The target was barstar, the RNase (barnase) inhibitor, from Crossiella.

Target sequence: MTPVEHVVDGSTLRTGRAALAAFAEALSFPDYFGGNLDALYDCLTDLSWLPAVEHHVHWTHAEVLRRNDPDAFAGISEVLADAVAANPLLTVRVTA

Starting nanobody, numbered sequentially along the chain: EVQLVESGGGLVQAGGSLRLSCVASGIDISDSTLAWYRQPPGNERDWVATISGTATLYADSVKGRFTVSRDNAKNTLYLQMNSLEPEDTATYYCWDYENRIWGQGTLVTVSS

Structure prediction before any mutation:
């Protein structure tokens, strides 16, 4: 089975709101996505609107959020780790 | 009171290895999501790794060289650092996401 690759381009994501929206776009989150950390976790552990294969998420330029909104970076990184632990089809790579 | 205490830092030559410890008190790390950060001299804190359950996310710059683990019986988080490079020189901190608490840090210096 060929994994699906998803890129979250972080080069302009300076706020948690912008980053959450970028994840929603990259993974085609449903219209009911609430734009918060709990919603991010719920969607990442669901993924039922996508093919039932491995999903590889690559968050690039993640230092942009870390520098500009460190609390949001911490919250998102926590959710990403929790979601990967809970969803065997999800992997995440975070690069600067 | 909740405390995180890092130790194991020191001076090491490039290519060497160190294991850092973060001893927790006041929380049970077995169910915690925890992270390692580092602060190079003169720079901001930089994310190193996050562990939740058995899943670990690593910054790309340390992937393959660093390994996070924990010993629940000792309530201790570890960072095994191999193939150290001068760019790894920093004060290393552990972080507890739930309580938003840092340790005091432990200094790692990698000489060429």
């Amino acid at each position: 089975m060929t994994p699906v690759e998803h890129v979250v381009d972080g080069s302009t994501l300076r706020t948690g709101r912008a980053a959450l929206a970028a994840f929603a776009e990259a993974l085609s989150f449903p219209d009911y996505f609430g734009g918060n950390l709990d919603a991010l976790y719920d969607c990442l552990t669901d993924l039922s609107w996508l093919p039932a294969v491995e999903h590889h998420v690559h968050w690039t330029h993640a230092e942009v959020l870390r520098r500009n909104d460190p609390d949001a970076f911490a919250g998102i990184s926590e959710v990403l780790a929790d979601a990967v632990a809970a969803n065997p089809l999800l992997t995440v790579r975070v690069t600067a | 009171e909740v405390q995180l205490v890092e130790s194991g830092g020191g001076l090491v030559q490039a290519g060497g290895s160190l294991r850092l410890s973060c001893v927790a008190s006041g929380i049970d790390i077995s169910d915690s999501t925890l992270a390692w950060y580092r602060q190079p001299p003169g720079n901001e804190r930089d994310w190193v790794a996050t562990i939740s359950g058995t899943a670990t996310l690593y910054a790309d710059s340390v992937k393959g060289r660093f390994t996070v683990s924990r010993d629940n019986a000792k309530n201790t988080l570890y960072l095994q650092m191999n193939s150290l490079e001068p760019e790894d020189t920093a004060t290393y901190y552990c972080w507890d996401y739930e309580n938003r608490i840092w340790g005091q840090g432990t200094l790692v210096t990698v000489s060429s």

All structures here were computed, and the effect of each replacement was judged from predictions, not measurements.

## Mutant 1

Y58L + R100I was predicted to be strongly deleterious. In the starting design, Y58 in CDR2 only grazed the target's V94, while R100 in CDR3 formed a salt bridge with the target's D71. Isoleucine cannot pair with a carboxylate, but the mutant had no reliable pose and neither replacement could be singled out.

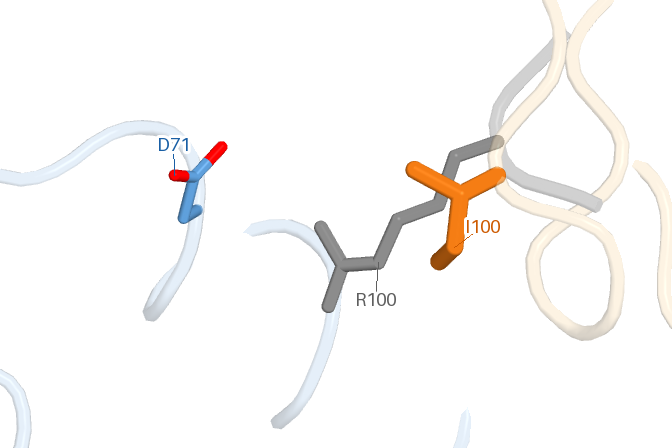
R100I beside the target's D71, with the old side chain gray, the new one orange and target residues blue. Each close-up shows one of several predicted models, with close polar atoms joined by dashes; only those that persist from model to model count as bonds in the text.

## Mutant 2

With T50A + Y97M, computed binding fell sharply. T50 in CDR2 had rested against the target's A81, and Y97 in CDR3 had lain against its A74 and E78 while hydrogen-bonding to S77. Both replacements removed a hydroxyl, and no dependable complex emerged.

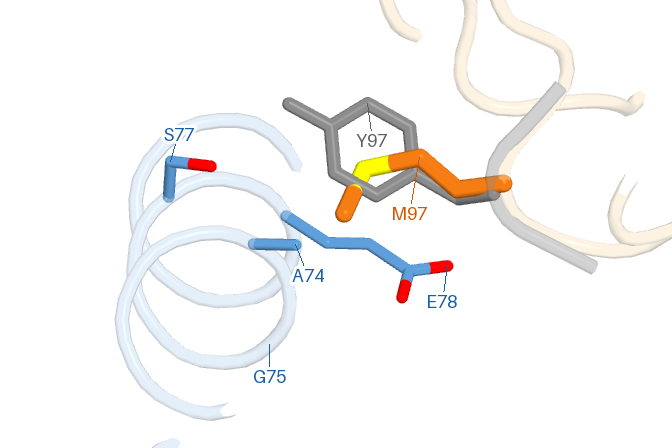
Y97M overlaid on the earlier pose, near the target's A74, S77 and E78.

## Mutant 3

T50S + S52R ranked far lower. S52 in CDR2 had fitted against the target's helical A81 and D82, hydrogen-bonding to the latter. Arginine complements aspartate in charge but may have been too long here, while serine at 50 offered A81 less surface. The binder's placement was uncertain.

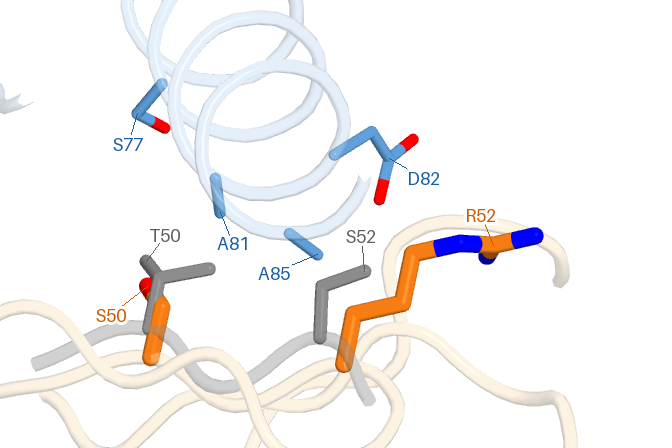
T50S + S52R overlaid on the earlier pose, near the target's A81 and D82.

## Mutant 4

The predicted effect of L57K + Y97V was strongly negative. L57 in CDR2 had covered a nonpolar patch formed by the target's L80, A81 and V92, where a charge would probably be costly to bury. Valine at 97 also lacked tyrosine's reach and hydroxyl. No convincing pose was found.

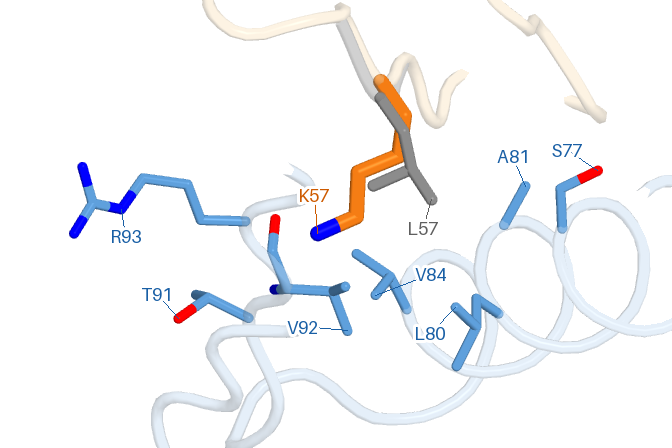
L57K overlaid on the earlier pose, near the target's L80, A81 and V92.

## Mutant 5

T33Q + S52T sent computed binding far down. T33 in CDR1 had touched the target's E78 and, like S52, hydrogen-bonded to its D82. Enlarging both donors may have disturbed this short-range arrangement, though the modelled complex was too uncertain to tell.

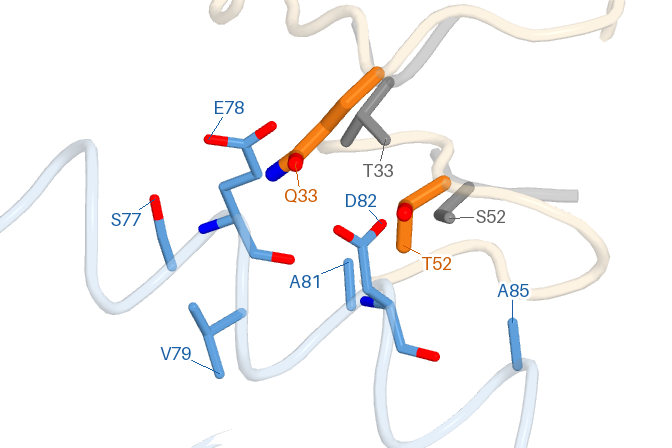
T33Q + S52T overlaid on the earlier pose, near the target's E78 and D82.

## Mutant 6

S52T + A59V also ranked much lower. Threonine at 52 kept the hydrogen bond to the target's D82 but lost serine's packing, and T33 switched its hydrogen bond from D82 to E78. V59 in CDR2 made only glancing contact with the target's V94 and A96. The extra bulk may have shifted the loop, although these modest changes did not clearly explain so large a drop.

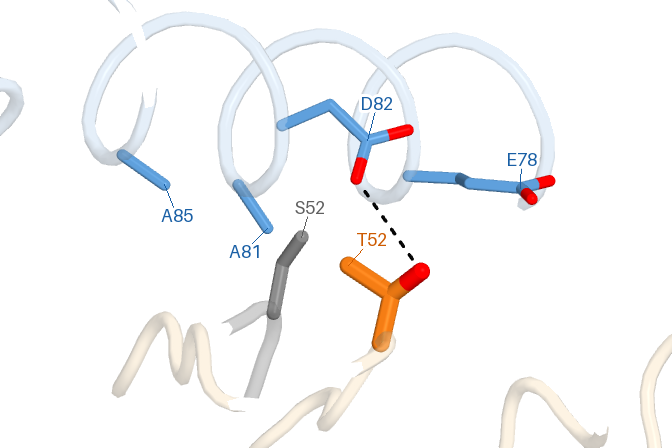
S52T beside the target's E78, A81 and D82.

## Mutant 7

T50I + S52W was predicted to be highly deleterious and gave no trustworthy pose. Two small hydroxyl residues facing the target's A81 became larger and hydrophobic. Tryptophan in particular seemed ill suited to the space serine had occupied beside D82.

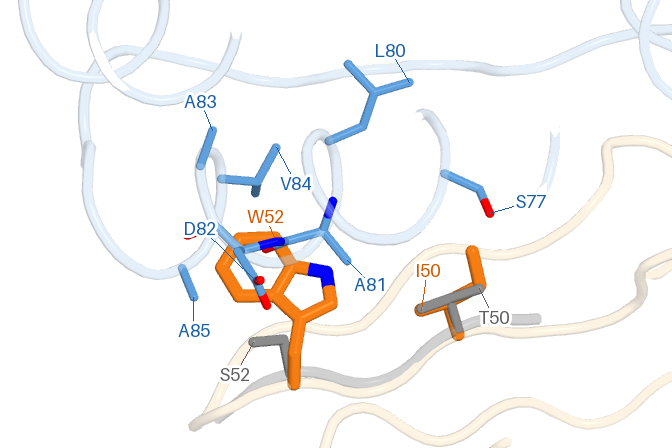
T50I + S52W overlaid on the earlier pose, near the target's A81 and D82.

## Mutant 8

Computed binding dropped steeply for S52Y + Y58M. Tyrosine retained a hydroxyl at 52, but probably too far from the backbone to reproduce serine's bond to the target's D82. Position 58 had little direct contact to lose. The pose remained unresolved.

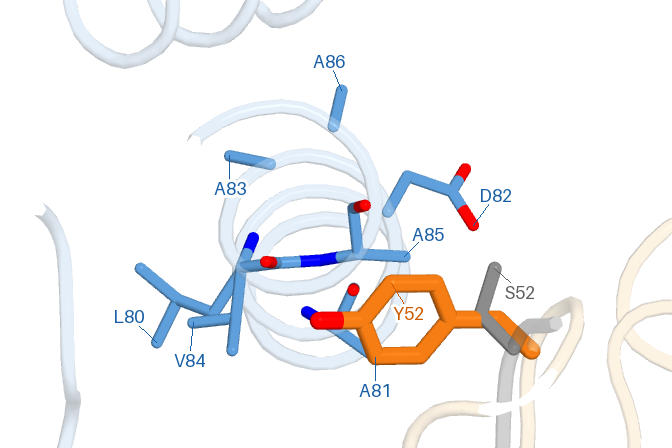
S52Y overlaid on the earlier pose, near the target's A81, D82 and A85.

## Mutant 9

S52F + Y97L had a large negative predicted effect. The pair removed the hydroxyls that had bonded to the target's D82 and S77, respectively, and put another ring at 52. The binder could not be placed with confidence.

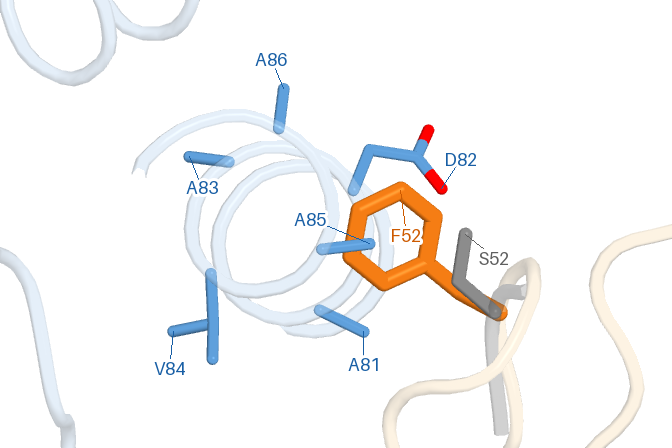
S52F overlaid on the earlier pose, near the target's A81, D82 and A85.

## Mutant 10

L57A + R100L ranked far below the current lead, still the starting design. Alanine was probably too short to cover the target's L80 and V92, and leucine could not keep the salt bridge to its D71. Without a credible pose, the two effects were inseparable.

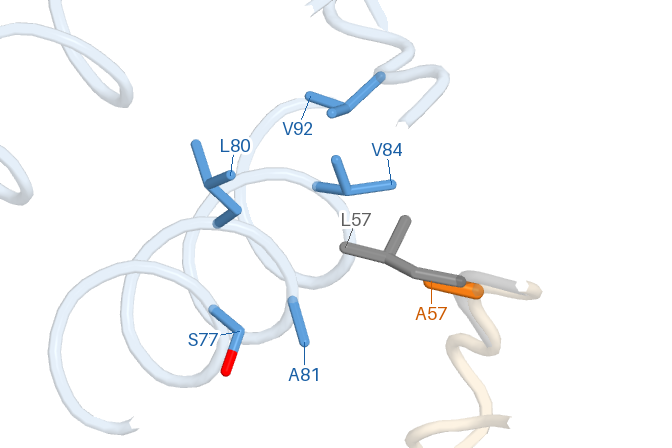
L57A overlaid on the earlier pose, near the target's L80, A81 and V92.

## Mutant 11

For L57F + Y58E, the prediction was strongly unfavorable, with no settled pose. Phenylalanine kept 57 hydrophobic, but its flat ring may have fitted the target's L80, A81 and V92 less well than leucine. Glutamate also introduced a charge near the target's V94.

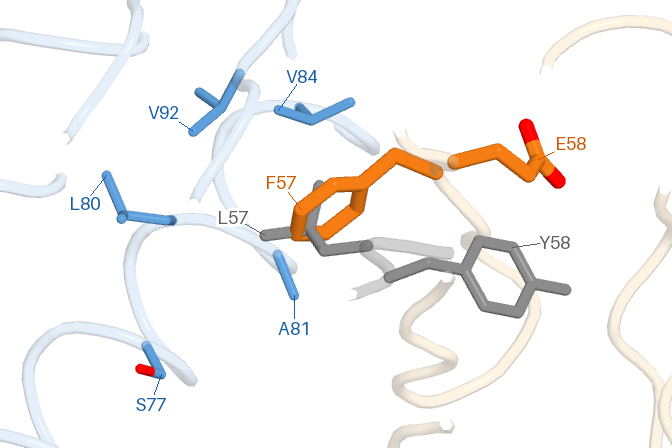
L57F + Y58E near the target's L80, A81 and V92.

## Mutant 12

T33L + E98K was predicted to be beneficial and became the current lead. Leucine gave up the hydrogen bond to the target's D82 but lay against both A74 and E78. Elsewhere, the binder's Y37 met R66, its E44 paired with R67 and its T50 bonded to S77, while T50 and S52 lost packing around A81. Position 98 in CDR3 had no stable contact before or after. Lysine there may have suited the acidic target at long range, but its share of the gain was unknown.

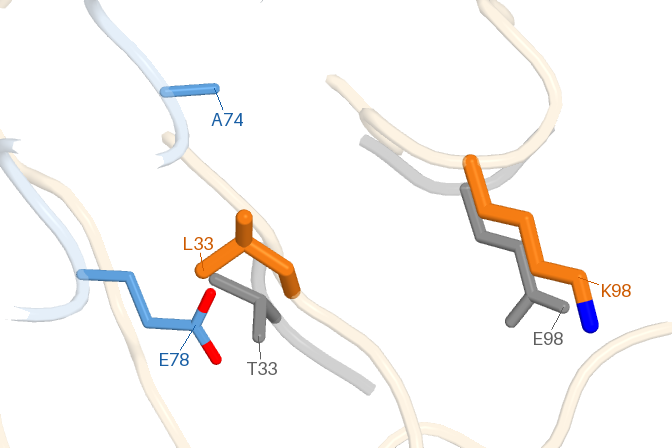
T33L + E98K near the target's A74 and E78, with the old binder overlaid on the new pose.

## Mutant 13

L33T + S52A lowered computed binding greatly. The restored T33 bonded to the target's D82 again, while A52 touched A81 and D82 but could not make serine's hydrogen bond. The binder's Y37 lost R66 and its T50 lost S77. With even a smaller residue faring poorly at 52, bulk alone seemed an incomplete explanation there.

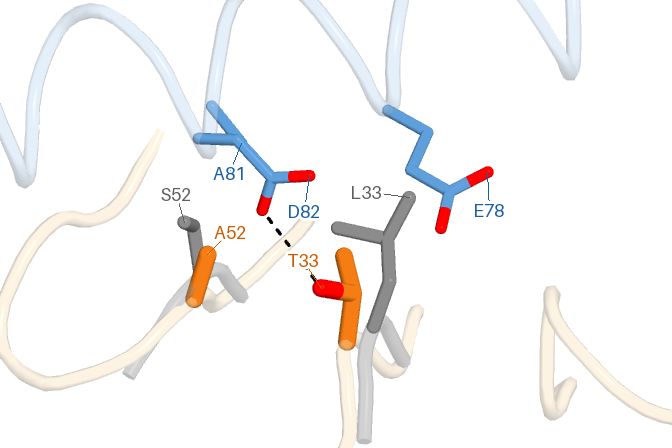
L33T + S52A near the target's E78, A81 and D82, with the old binder overlaid on the new pose.

## Mutant 14

L33T + A55G ranked higher and was carried forward with K98. T33 now hydrogen-bonded to the target's E78. A55 in CDR2 had rested on the target's A81, which glycine only brushed, but neighboring T54 gained a hydrogen bond to D82. In CDR3, W95 reached the target's A74 and Y97 its G75. Glycine's flexibility may have let CDR2 settle against the helix. Since mutant 13 shared L33T, the contrast pointed to keeping S52, introducing G55, or both.

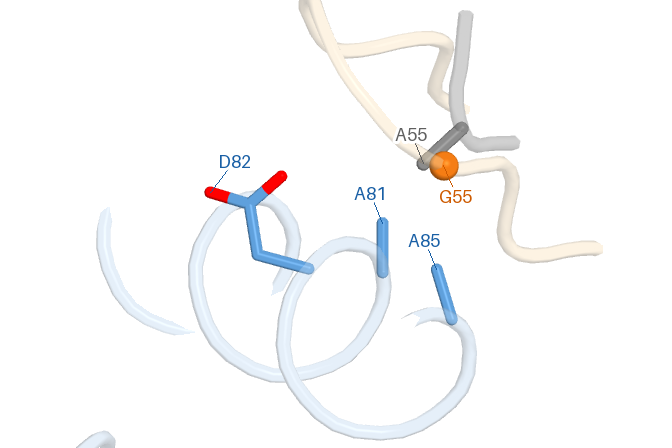
A55G beside the target's A81, D82 and A85.

## Mutant 15

Against this new lead, T50A + S52Y was predicted to be severely deleterious. T50 had been hydrogen-bonded to the target's S77, and S52 to its D82. Alanine lacked a donor and tyrosine probably held its own out of position, but no firm pose was available to check.

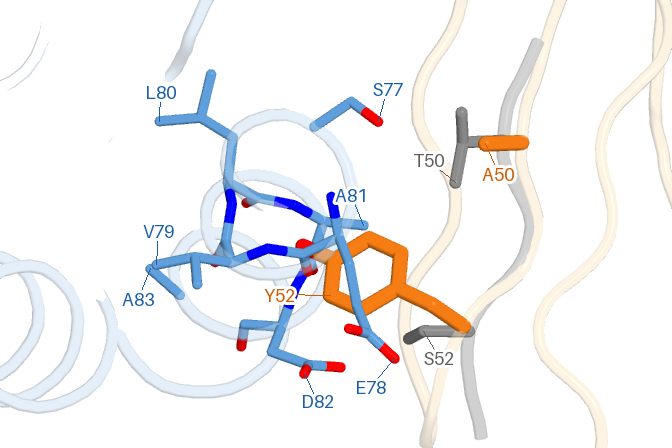
T50A + S52Y overlaid on the earlier pose, near the target's S77 and D82.

## Mutant 16

S52N + T54P ranked far lower and yielded no reliable complex. Both original residues had hydrogen-bonded to the target's D82. Asparagine donates with a different geometry, while proline has no donor and restricts the backbone, so both bonds may have been lost.

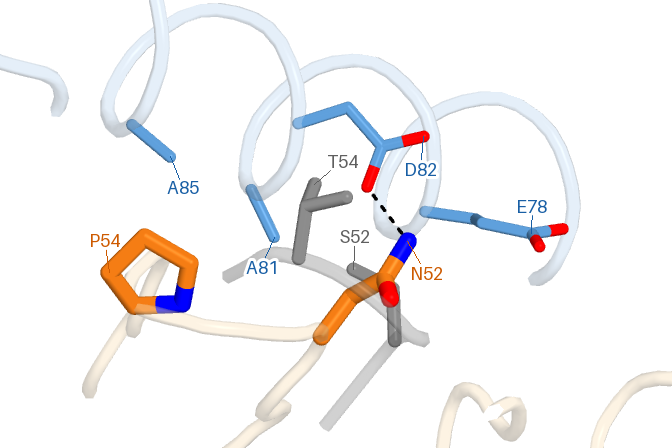
S52N + T54P near the target's A81 and D82.

## Mutant 17

The predicted effect of L57Y + R100H was markedly negative, and the pose was uncertain. In the current lead, L57 nestled among the target's S77, L80, A81, V92 and V94, a site that may not accommodate a ring. Histidine, short and mostly uncharged, was unlikely to keep arginine's salt bridge to the target's D71.

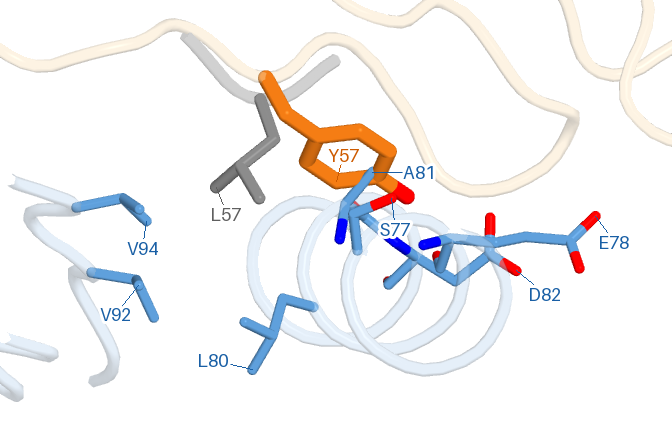
L57Y overlaid on the earlier pose, near the target's L80, V92 and V94.

## Mutant 18

T33Y + Y97K was predicted to be neutral, so the current lead stayed. Y33 lay across the target's A74, S77 and E78 but lost threonine's hydrogen bond to E78. K97 kept the A74 contact, lost G75 and formed a salt bridge with E78, while the binder's T50 lost S77. Gains and losses may have cancelled.

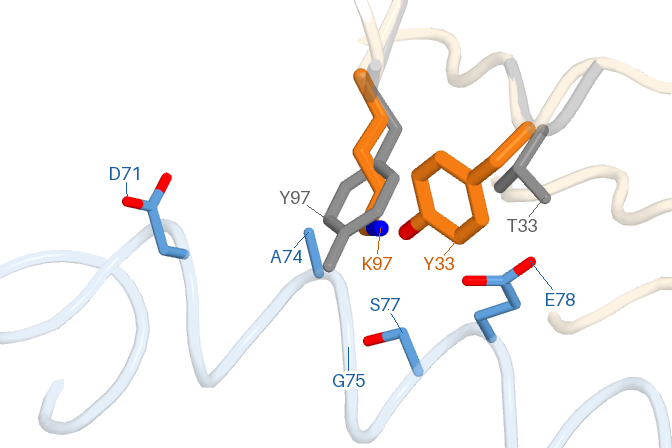
T33Y + Y97K near the target's A74, S77 and E78.

## Mutant 19

With Y97K + R100G, computed binding went up, and both replacements were kept. Whereas Y97 had touched the target's A74 and G75, lysine lay along A74 and E78 and formed a salt bridge with E78, which T33 still hydrogen-bonded. G100 made no stable contact, and T50 again lost the target's S77. Neither that bond nor the D71 salt bridge was therefore essential in the prediction. Lysine plausibly suited the acidic helix, though neither replacement was tested alone.

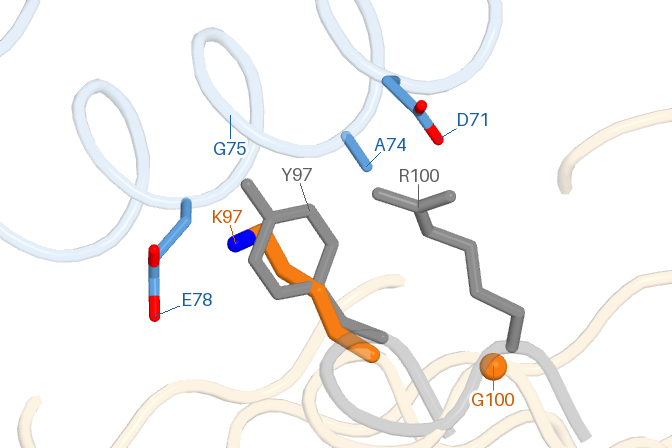
Y97K + R100G near the target's D71, A74 and E78.

## The final design

Mutant 19, carrying A55G + Y97K + E98K + R100G, was the best overall. It ranked far above the starting design and had a confidently predicted interface.

Final sequence: EVQLVESGGGLVQAGGSLRLSCVASGIDISDSTLAWYRQPPGNERDWVATISGTGTLYADSVKGRFTVSRDNAKNTLYLQMNSLEPEDTATYYCWDKKNGIWGQGTLVTVSS

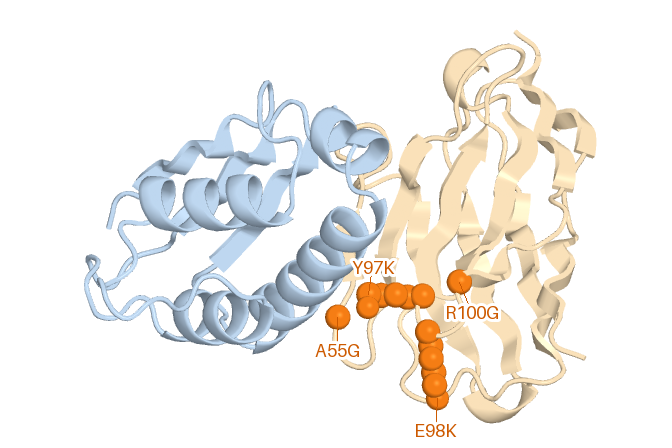
The final complex, with the target pale blue, the binder pale orange and side chains that differ from the start as orange spheres.

## What the target favored

The predictions favored short hydroxyl donors and a positive charge against the target's acidic helix: the binder's S52 and T54 at D82, and its T33 and K97 at E78. Position 33 also tolerated larger residues, and flexible G55 accompanied the T54 bond. Nonpolar contacts came from the binder's L57 on the patch around L80, A81 and V92, its W47 on F73 and V94, and its W95 on A74.

Framework residues, never varied, completed the modelled interface. The binder's E44, D46 and D60 paired with the target's R67, R66 and R93, although D46 also sat near the like-charged E63. Hydrogen bonds involving backbone linked the binder's R45, D60 and K63 to the target's R66, V94 and V92.

The predictions argued most against replacing the binder's S52, whether with something smaller, similar or bulkier, and against making L57 short, charged or aromatic. Mutants that altered T50 or Y58, or put an uncharged aliphatic residue at 97, also ranked far lower. Because replacements always came in pairs, these preferences remained inferences, best supported where the pattern recurred with different partners.